The target is an organic hydroperoxide resistance protein from Cytophagales.

Target sequence, possibly one domain of the protein: METLYTATVSNVGGREGDVKSLDGILELDVKRPVEMHGQGGAPNPEMLFAAAYSACYNGALMAVAERRKVILPEHSVEVGISLNKDGNNMFLSGKITVKAPHMDHDQLQQLAESAHAVCPYSKAVKGNMDMKIEVLV

Starting nanobody (VHH), numbered sequentially along the chain: EVQLVESGGGVVQPGRSLRLSCAASGFTVSDNNMSWVRQAPGKGLEWIGDILPNGQIFYNPSLKSLVTISRDDSTNTLYLQMNSLRAEDTAIYYCAKVDLFGGKATDLWGKGTLVTVSS

A model of the two together, with the target as the first chain:
Amino acid sequence: METLYTATVSNVGGREGDVKSLDGILELDVKRPVEMHGQGGAPNPEMLFAAAYSACYNGALMAVAERRKVILPEHSVEVGISLNKDGNNMFLSGKITVKAPHMDHDQLQQLAESAHAVCPYSKAVKGNMDMKIEVLV
Amino acid sequence: EVQLVESGGGVVQPGRSLRLSCAASGFTVSDNNMSWVRQAPGKGLEWIGDILPNGQIFYNPSLKSLVTISRDDSTNTLYLQMNSLRAEDTAIYYCAKVDLFGGKATDLWGKGTLVTVSS
Repeated sequence: METLYTATVSNVGGREGDVKSLDGILELDVKRPVEMHGQGGAPNPEMLFAAAYSACYNGALMAVAERRKVILPEHSVEVGISLNKDGNNMFLSGKITVKAPHMDHDQLQQLAESAHAVCPYSKAVKGNMDMKIEVLV
Repeated sequence: EVQLVESGGGVVQPGRSLRLSCAASGFTVSDNNMSWVRQAPGKGLEWIGDILPNGQIFYNPSLKSLVTISRDDSTNTLYLQMNSLRAEDTAIYYCAKVDLFGGKATDLWGKGTLVTVSS
């Protein structure tokens, strides 16, 4: 096994505090959203997870398309991360939406599934977190 | 020392089946994204399919009914089974080790094996 990169981020204050990377590149306040009776106006853990996942997934999508000689036009990737509660059990679920207007639907669907199979974030949550994939053309 | 060697090509009649092999040395096939790609005379490269470390396989939709990708971890070998061969399947067939996050220049290709489908 070879480790290529490690990012380290420190938190003070939990969901009401801040996160700072050791190299100083990332520095953000963290607050609960108003939907969870927080102040809002700052990122939260679900938003940060969605942001990271969307970037990683889109990178995988673009790499797969390039290798297959598939033109991926102007497109975007949305990742929605839901915080769920069932009794005393708290857990995450999510949805990936790939938007690529004017692209063949089945072609985009296959690319999206292939990206999900190779994306490190998708691999990290496999078997533990429900993730749905949707494509919009 | 890292290499891929395709074999099994040759001249076959339309309608016949053929299995191509891709023997790997210097790395483990089951730990890598592996692809089959072909190039017909005068055409660009055409992706056939991928097999991932977890065993998932993705096929070019236009070829899905004609091909099957498999691997044998004990012999470190990738296979391409082709059925109901047609003249348009004449091509050089390549296997590749793909590093999706390292850029195209880091992909490892075999030398290819020629398949000619002719009456």

All structures and binding outcomes here come from prediction, and none has been measured.

The first design puts D107E into the binder's CDR3 and ranks worse than the start. D107 forms a salt bridge with target R67, whereas the glutamate variant cannot be placed with confidence. The charge is unchanged, so the extra methylene may spoil the geometry of the pair. The start remains the running best.

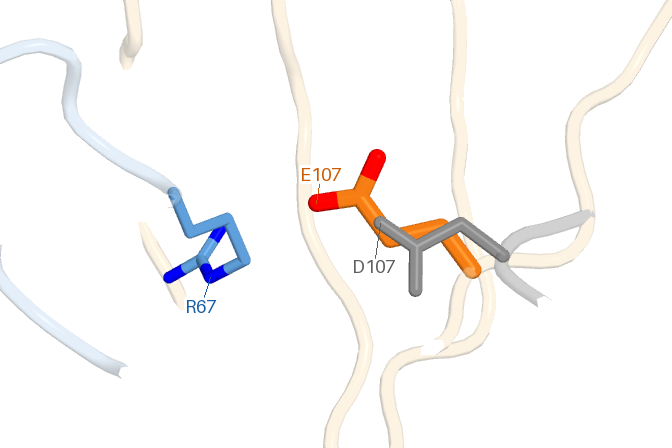
D107E beside target R67, with the old side chain in gray, the new one in orange and the target in blue. Dashes in these pictures mark polar contacts in a single prediction; the text follows the consensus of the predictions, so the two can differ.

G103R, also in CDR3, leaves predicted affinity about the same and is not kept. The glycine backbone hydrogen-bonds to target R67, while the arginine only grazes that residue. Elsewhere, binder F101 gains contact with target V118 and binder W47 loses target Q110, so the changes may offset one another.

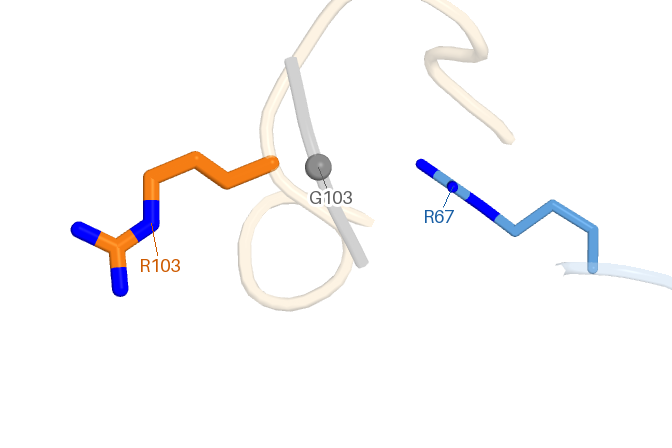
G103R with target R67.

Pairing Q56E with Y59M in CDR2 makes no clear difference to the ranking, and the start stays in place. Binder Q56 brushes target A117 and K126, and glutamate turns the latter contact into a salt bridge. Binder position 59 hydrogen-bonds to target Q110 through its backbone, which methionine does as well. A new salt bridge evidently does not guarantee a better design.

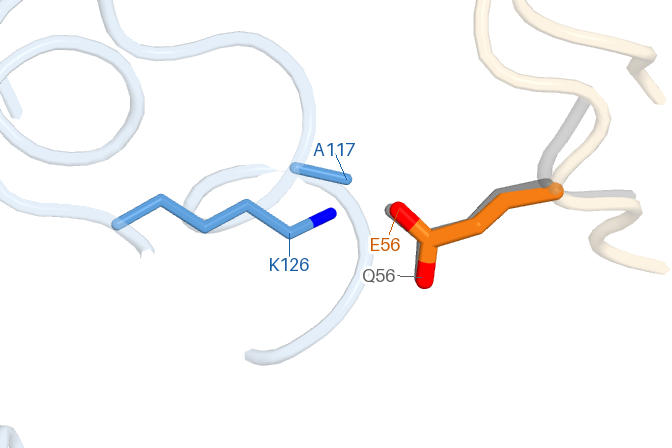
Q56E with target A117 and K126.

The calculation is indifferent to K104R in CDR3, so lysine stays. K104 lies against target E66 and R67, near the like charge of target K69. Arginine makes a salt bridge with E66 but brings its positive charge close to both R67 and K69. Attraction and repulsion plausibly cancel on this mixed surface.

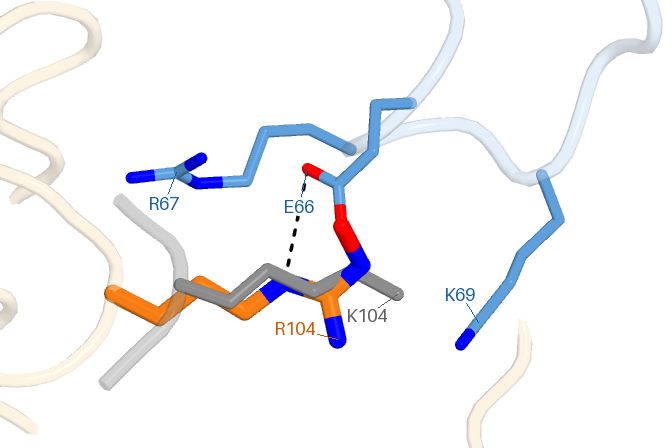
K104R among target E66, R67 and K69.

With N54L in CDR2, the design ranks level with the running best and is set aside. Asparagine and leucine both make only glancing contact with target K126, so the more hydrophobic side chain seems to find little to bury itself against.

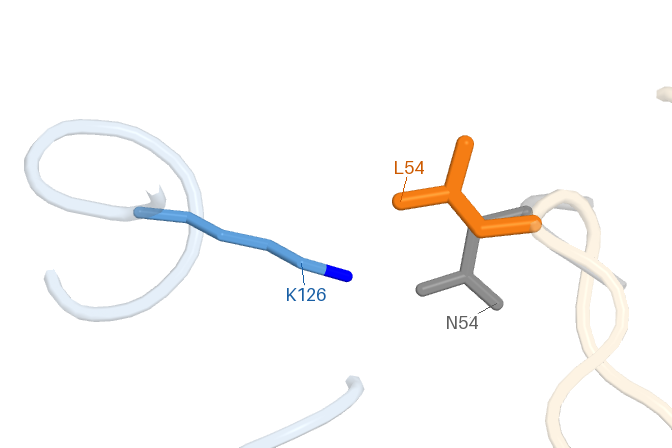
N54L near target K126.

L52T, in the same loop, is predicted to leave binding essentially unchanged and is not carried forward. Binder L52 rests on A117 and V118, a nonpolar patch on a target helix, and the smaller threonine hardly reaches them. That this costs nothing evident suggests leucine contributes little there.

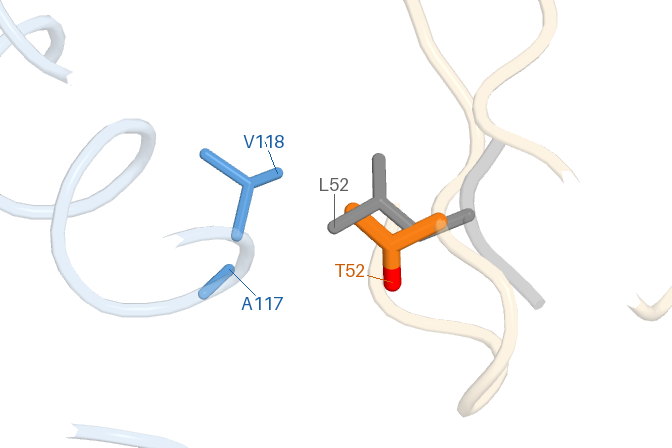
L52T facing target A117 and V118.

Placing a much larger residue there, L52W, also gives about the same ranking, and the start is still the running best. Tryptophan covers target S114 as well as A117 and V118. Other contacts shift too: binder P61 meets target D106, and binder K104 forms a salt bridge with target E66. Binder F101 trades target P120 for V118, and binder L100 loses target A63. The wider coverage may be offset by this rearrangement of CDR3.

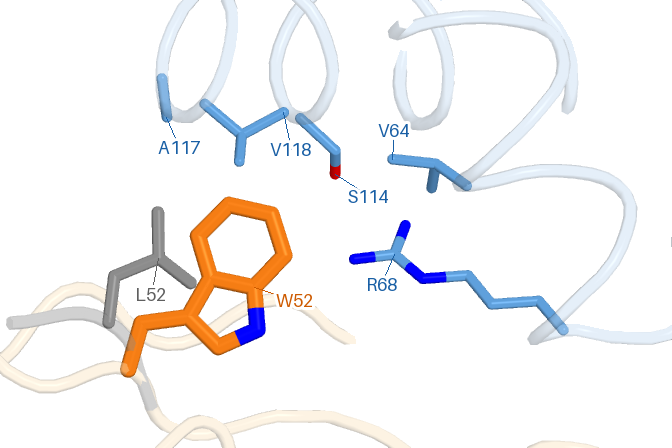
L52W with target V64, R68, S114, A117 and V118.

L52F is predicted to improve binding and becomes the running best. Phenylalanine keeps leucine's contacts with target A117 and V118 and adds S114, while binder K104 no longer sits close to target K69. The ring reaches the same residues as tryptophan without the loss of CDR3 packing, which suggests that it is a better size for this patch.

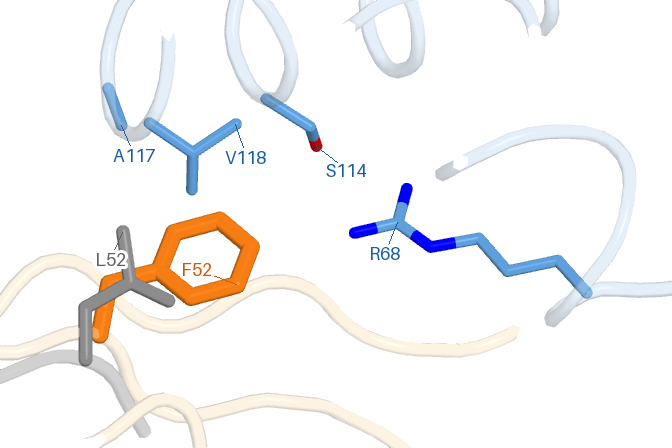
L52F with target R68, S114, A117 and V118.

When Q56M and F58S are added to CDR2 of the L52F design, predicted affinity falls sharply, and both are dropped. In the running best, binder F58 lies along target Q110, E113 and S114, while binder Q56 scarcely meets target A117. The variant yields no reliable binding pose. Losing the aromatic ring from the helix face is the likelier cause, although the two mutations are not tested separately.

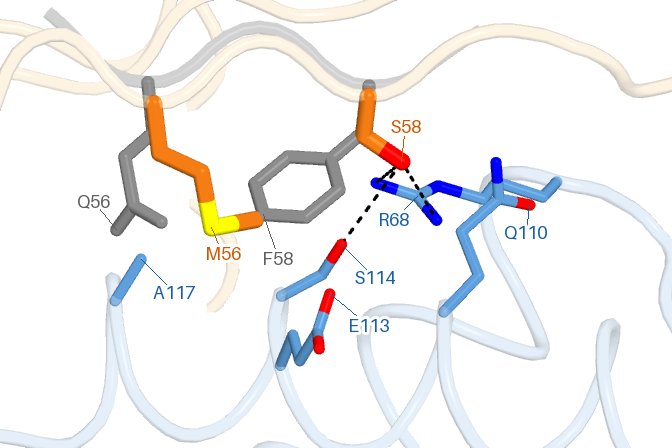
F58S and Q56M with target R68, Q110, E113, S114 and A117.

Another CDR2 pair, P53D with N54W, is favored by the calculation, and both join L52F in the running best. Binder P53 has no consistent target contact, whereas aspartate forms a salt bridge with target K123. Binder N54 only skims target A117 in this background, whereas tryptophan lies against target K123 and K126. Binder Q56 also settles onto A117, and binder F58 loses target Q110. Lysine offers a charged tip to an acid and a hydrocarbon stem to a ring, so both mutations make chemical sense, but this design cannot divide the credit.

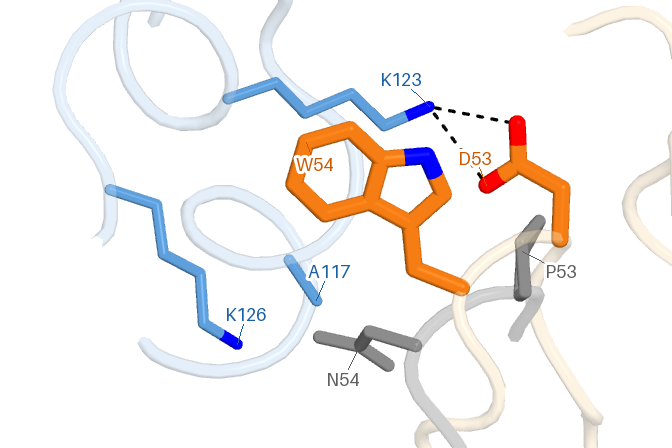
N54W and P53D with target A117, K123 and K126.

Lengthening the new acid with D53E is predicted to impair binding, so aspartate is retained. Glutamate keeps the salt bridge to target K123 and even adds packing against it, so the contacts do not explain the result. One possibility is that the longer, more flexible side chain costs more to hold in place.

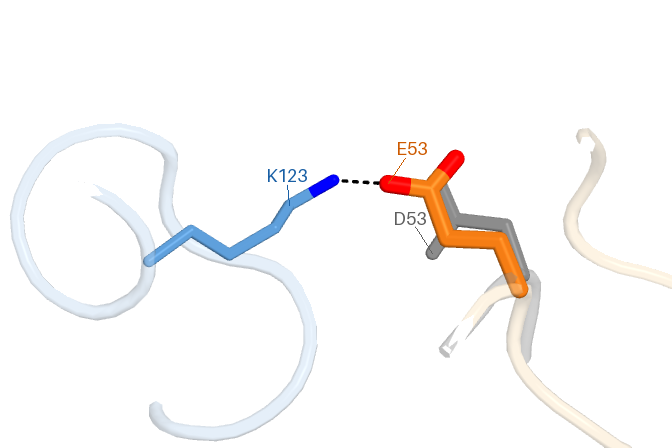
D53E beside target K123.

Predicted affinity rises with N33Y in CDR1, and the mutation is carried forward. The asparagine makes marginal contact with target V118, while tyrosine packs against target V64. Some packing is lost, that of binder F58 with target A117 and of binder L100 with target V64 and R67. The ring appears to take over V64 from CDR3 and may cover this nonpolar side chain more effectively.

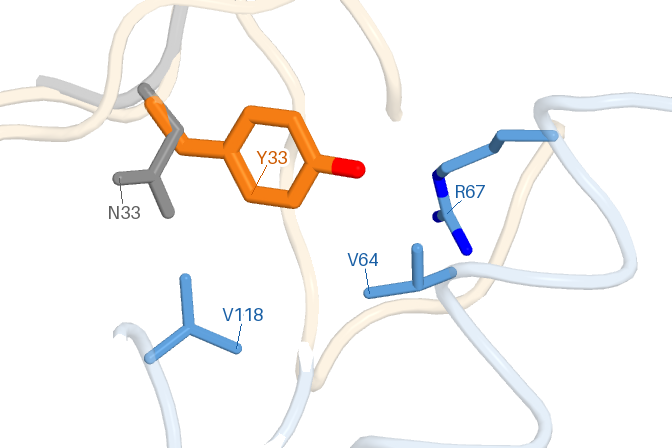
N33Y with target V64, R67 and V118.

D53G, made in CDR2 of this new running best, ranks far worse and is discarded. The salt bridge with target K123 disappears, glycine makes no stable contact in its place, and binder Y33 comes away from target V64. Glycine may also loosen the loop. Taken with the glutamate variant, this suggests that both the charge and the short reach of aspartate matter.

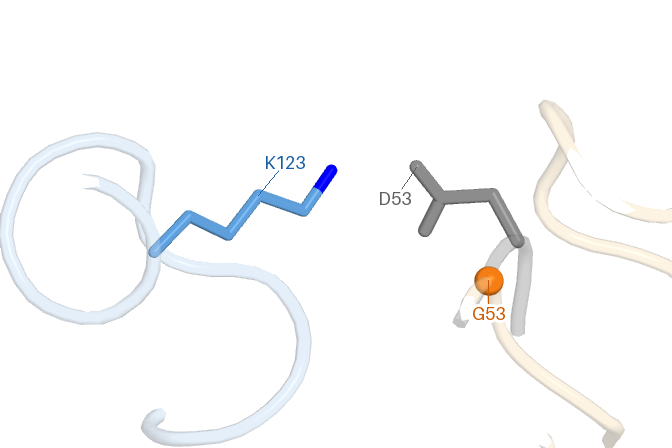
D53G beside target K123.

In CDR3, F101I is disfavored by the calculation, and phenylalanine stays. F101 sits on target P120, whereas isoleucine leaves it and only brushes target L4. Binder S35 and D50 gain polar contacts with target R67, and binder W54 reaches target H116. However, binder D99 loses its backbone hydrogen bond to R67, and binder Y33 and Q56 lose their packing on target V64 and A117, respectively. Aromatic rings stack well on proline, and this one may help hold the surrounding interface in register.

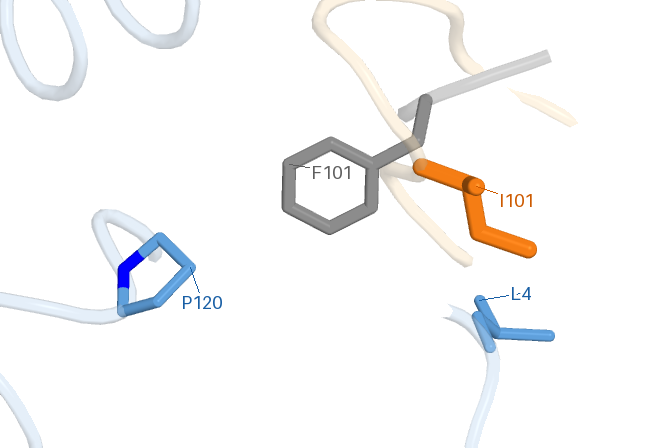
F101I with target L4 and P120.

Combining F52Y and W54S in CDR2 decreases predicted affinity, leaving the running best unchanged. Tyrosine preserves the packing on target S114, A117 and V118 and adds a hydrogen bond to target R68. Serine gives up tryptophan's packing on target K123 and K126, retaining just a faint touch of K126. Binder Y33 moves from target V64 to a hydrogen bond with K123, binder L100 regains V64, and binder F58 replaces Q56 on target A117. Loss of the large ring at position 54 is a plausible cause, but a cost from the tyrosine cannot be excluded.

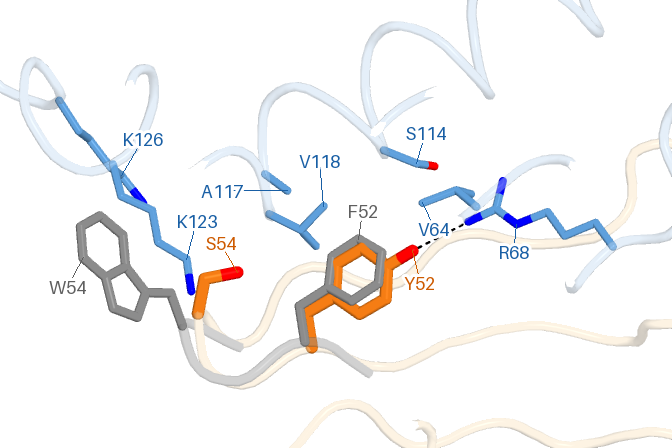
F52Y and W54S with target V64, R68, S114, A117, V118, K123 and K126.

The best design overall carries N33Y, L52F, P53D and N54W. It ranks far better than the start, and its interface is predicted with moderate confidence.

Final sequence: EVQLVESGGGVVQPGRSLRLSCAASGFTVSDNYMSWVRQAPGKGLEWIGDIFDWGQIFYNPSLKSLVTISRDDSTNTLYLQMNSLRAEDTAIYYCAKVDLFGGKATDLWGKGTLVTVSS

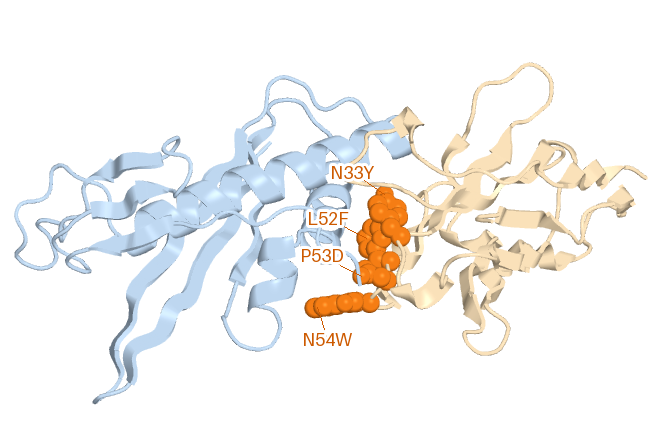
The final complex, with the target in pale blue, the binder in pale orange and the side chains that differ from the start as orange spheres.

Against this target, the predictions favor aromatic side chains laid over the helical surface. Binder Y33 covers target V64, F52 covers target S114, A117 and V118, F58 lies on target E113 and S114, and F101 sits on target P120. Fit seems to count for more than bulk at position 52, where phenylalanine ranks better than leucine while threonine and tryptophan do not. Facing target K123 and K126, the preferred arrangement is aspartate at binder position 53 beside tryptophan at 54. The evidence for W54 and F58 comes only from paired mutations.

The target's arginines form the other anchor in the model. Target R67 pairs with binder D107 and hydrogen-bonds to the backbone of binder D99 and G103. Target R68 pairs with binder D50 and rests against framework W47, though neither of those positions is varied here. The predictions argue against lengthening the aspartates at binder positions 53 and 107, placing glycine at 53, or replacing the rings at 101 and probably 54 and 58 with smaller side chains. Designs with extra salt bridges from positions 56 and 104 show no computed gain, so the favored binder relies on short acids at target K123 and R67 and well-fitted rings on the surface between them.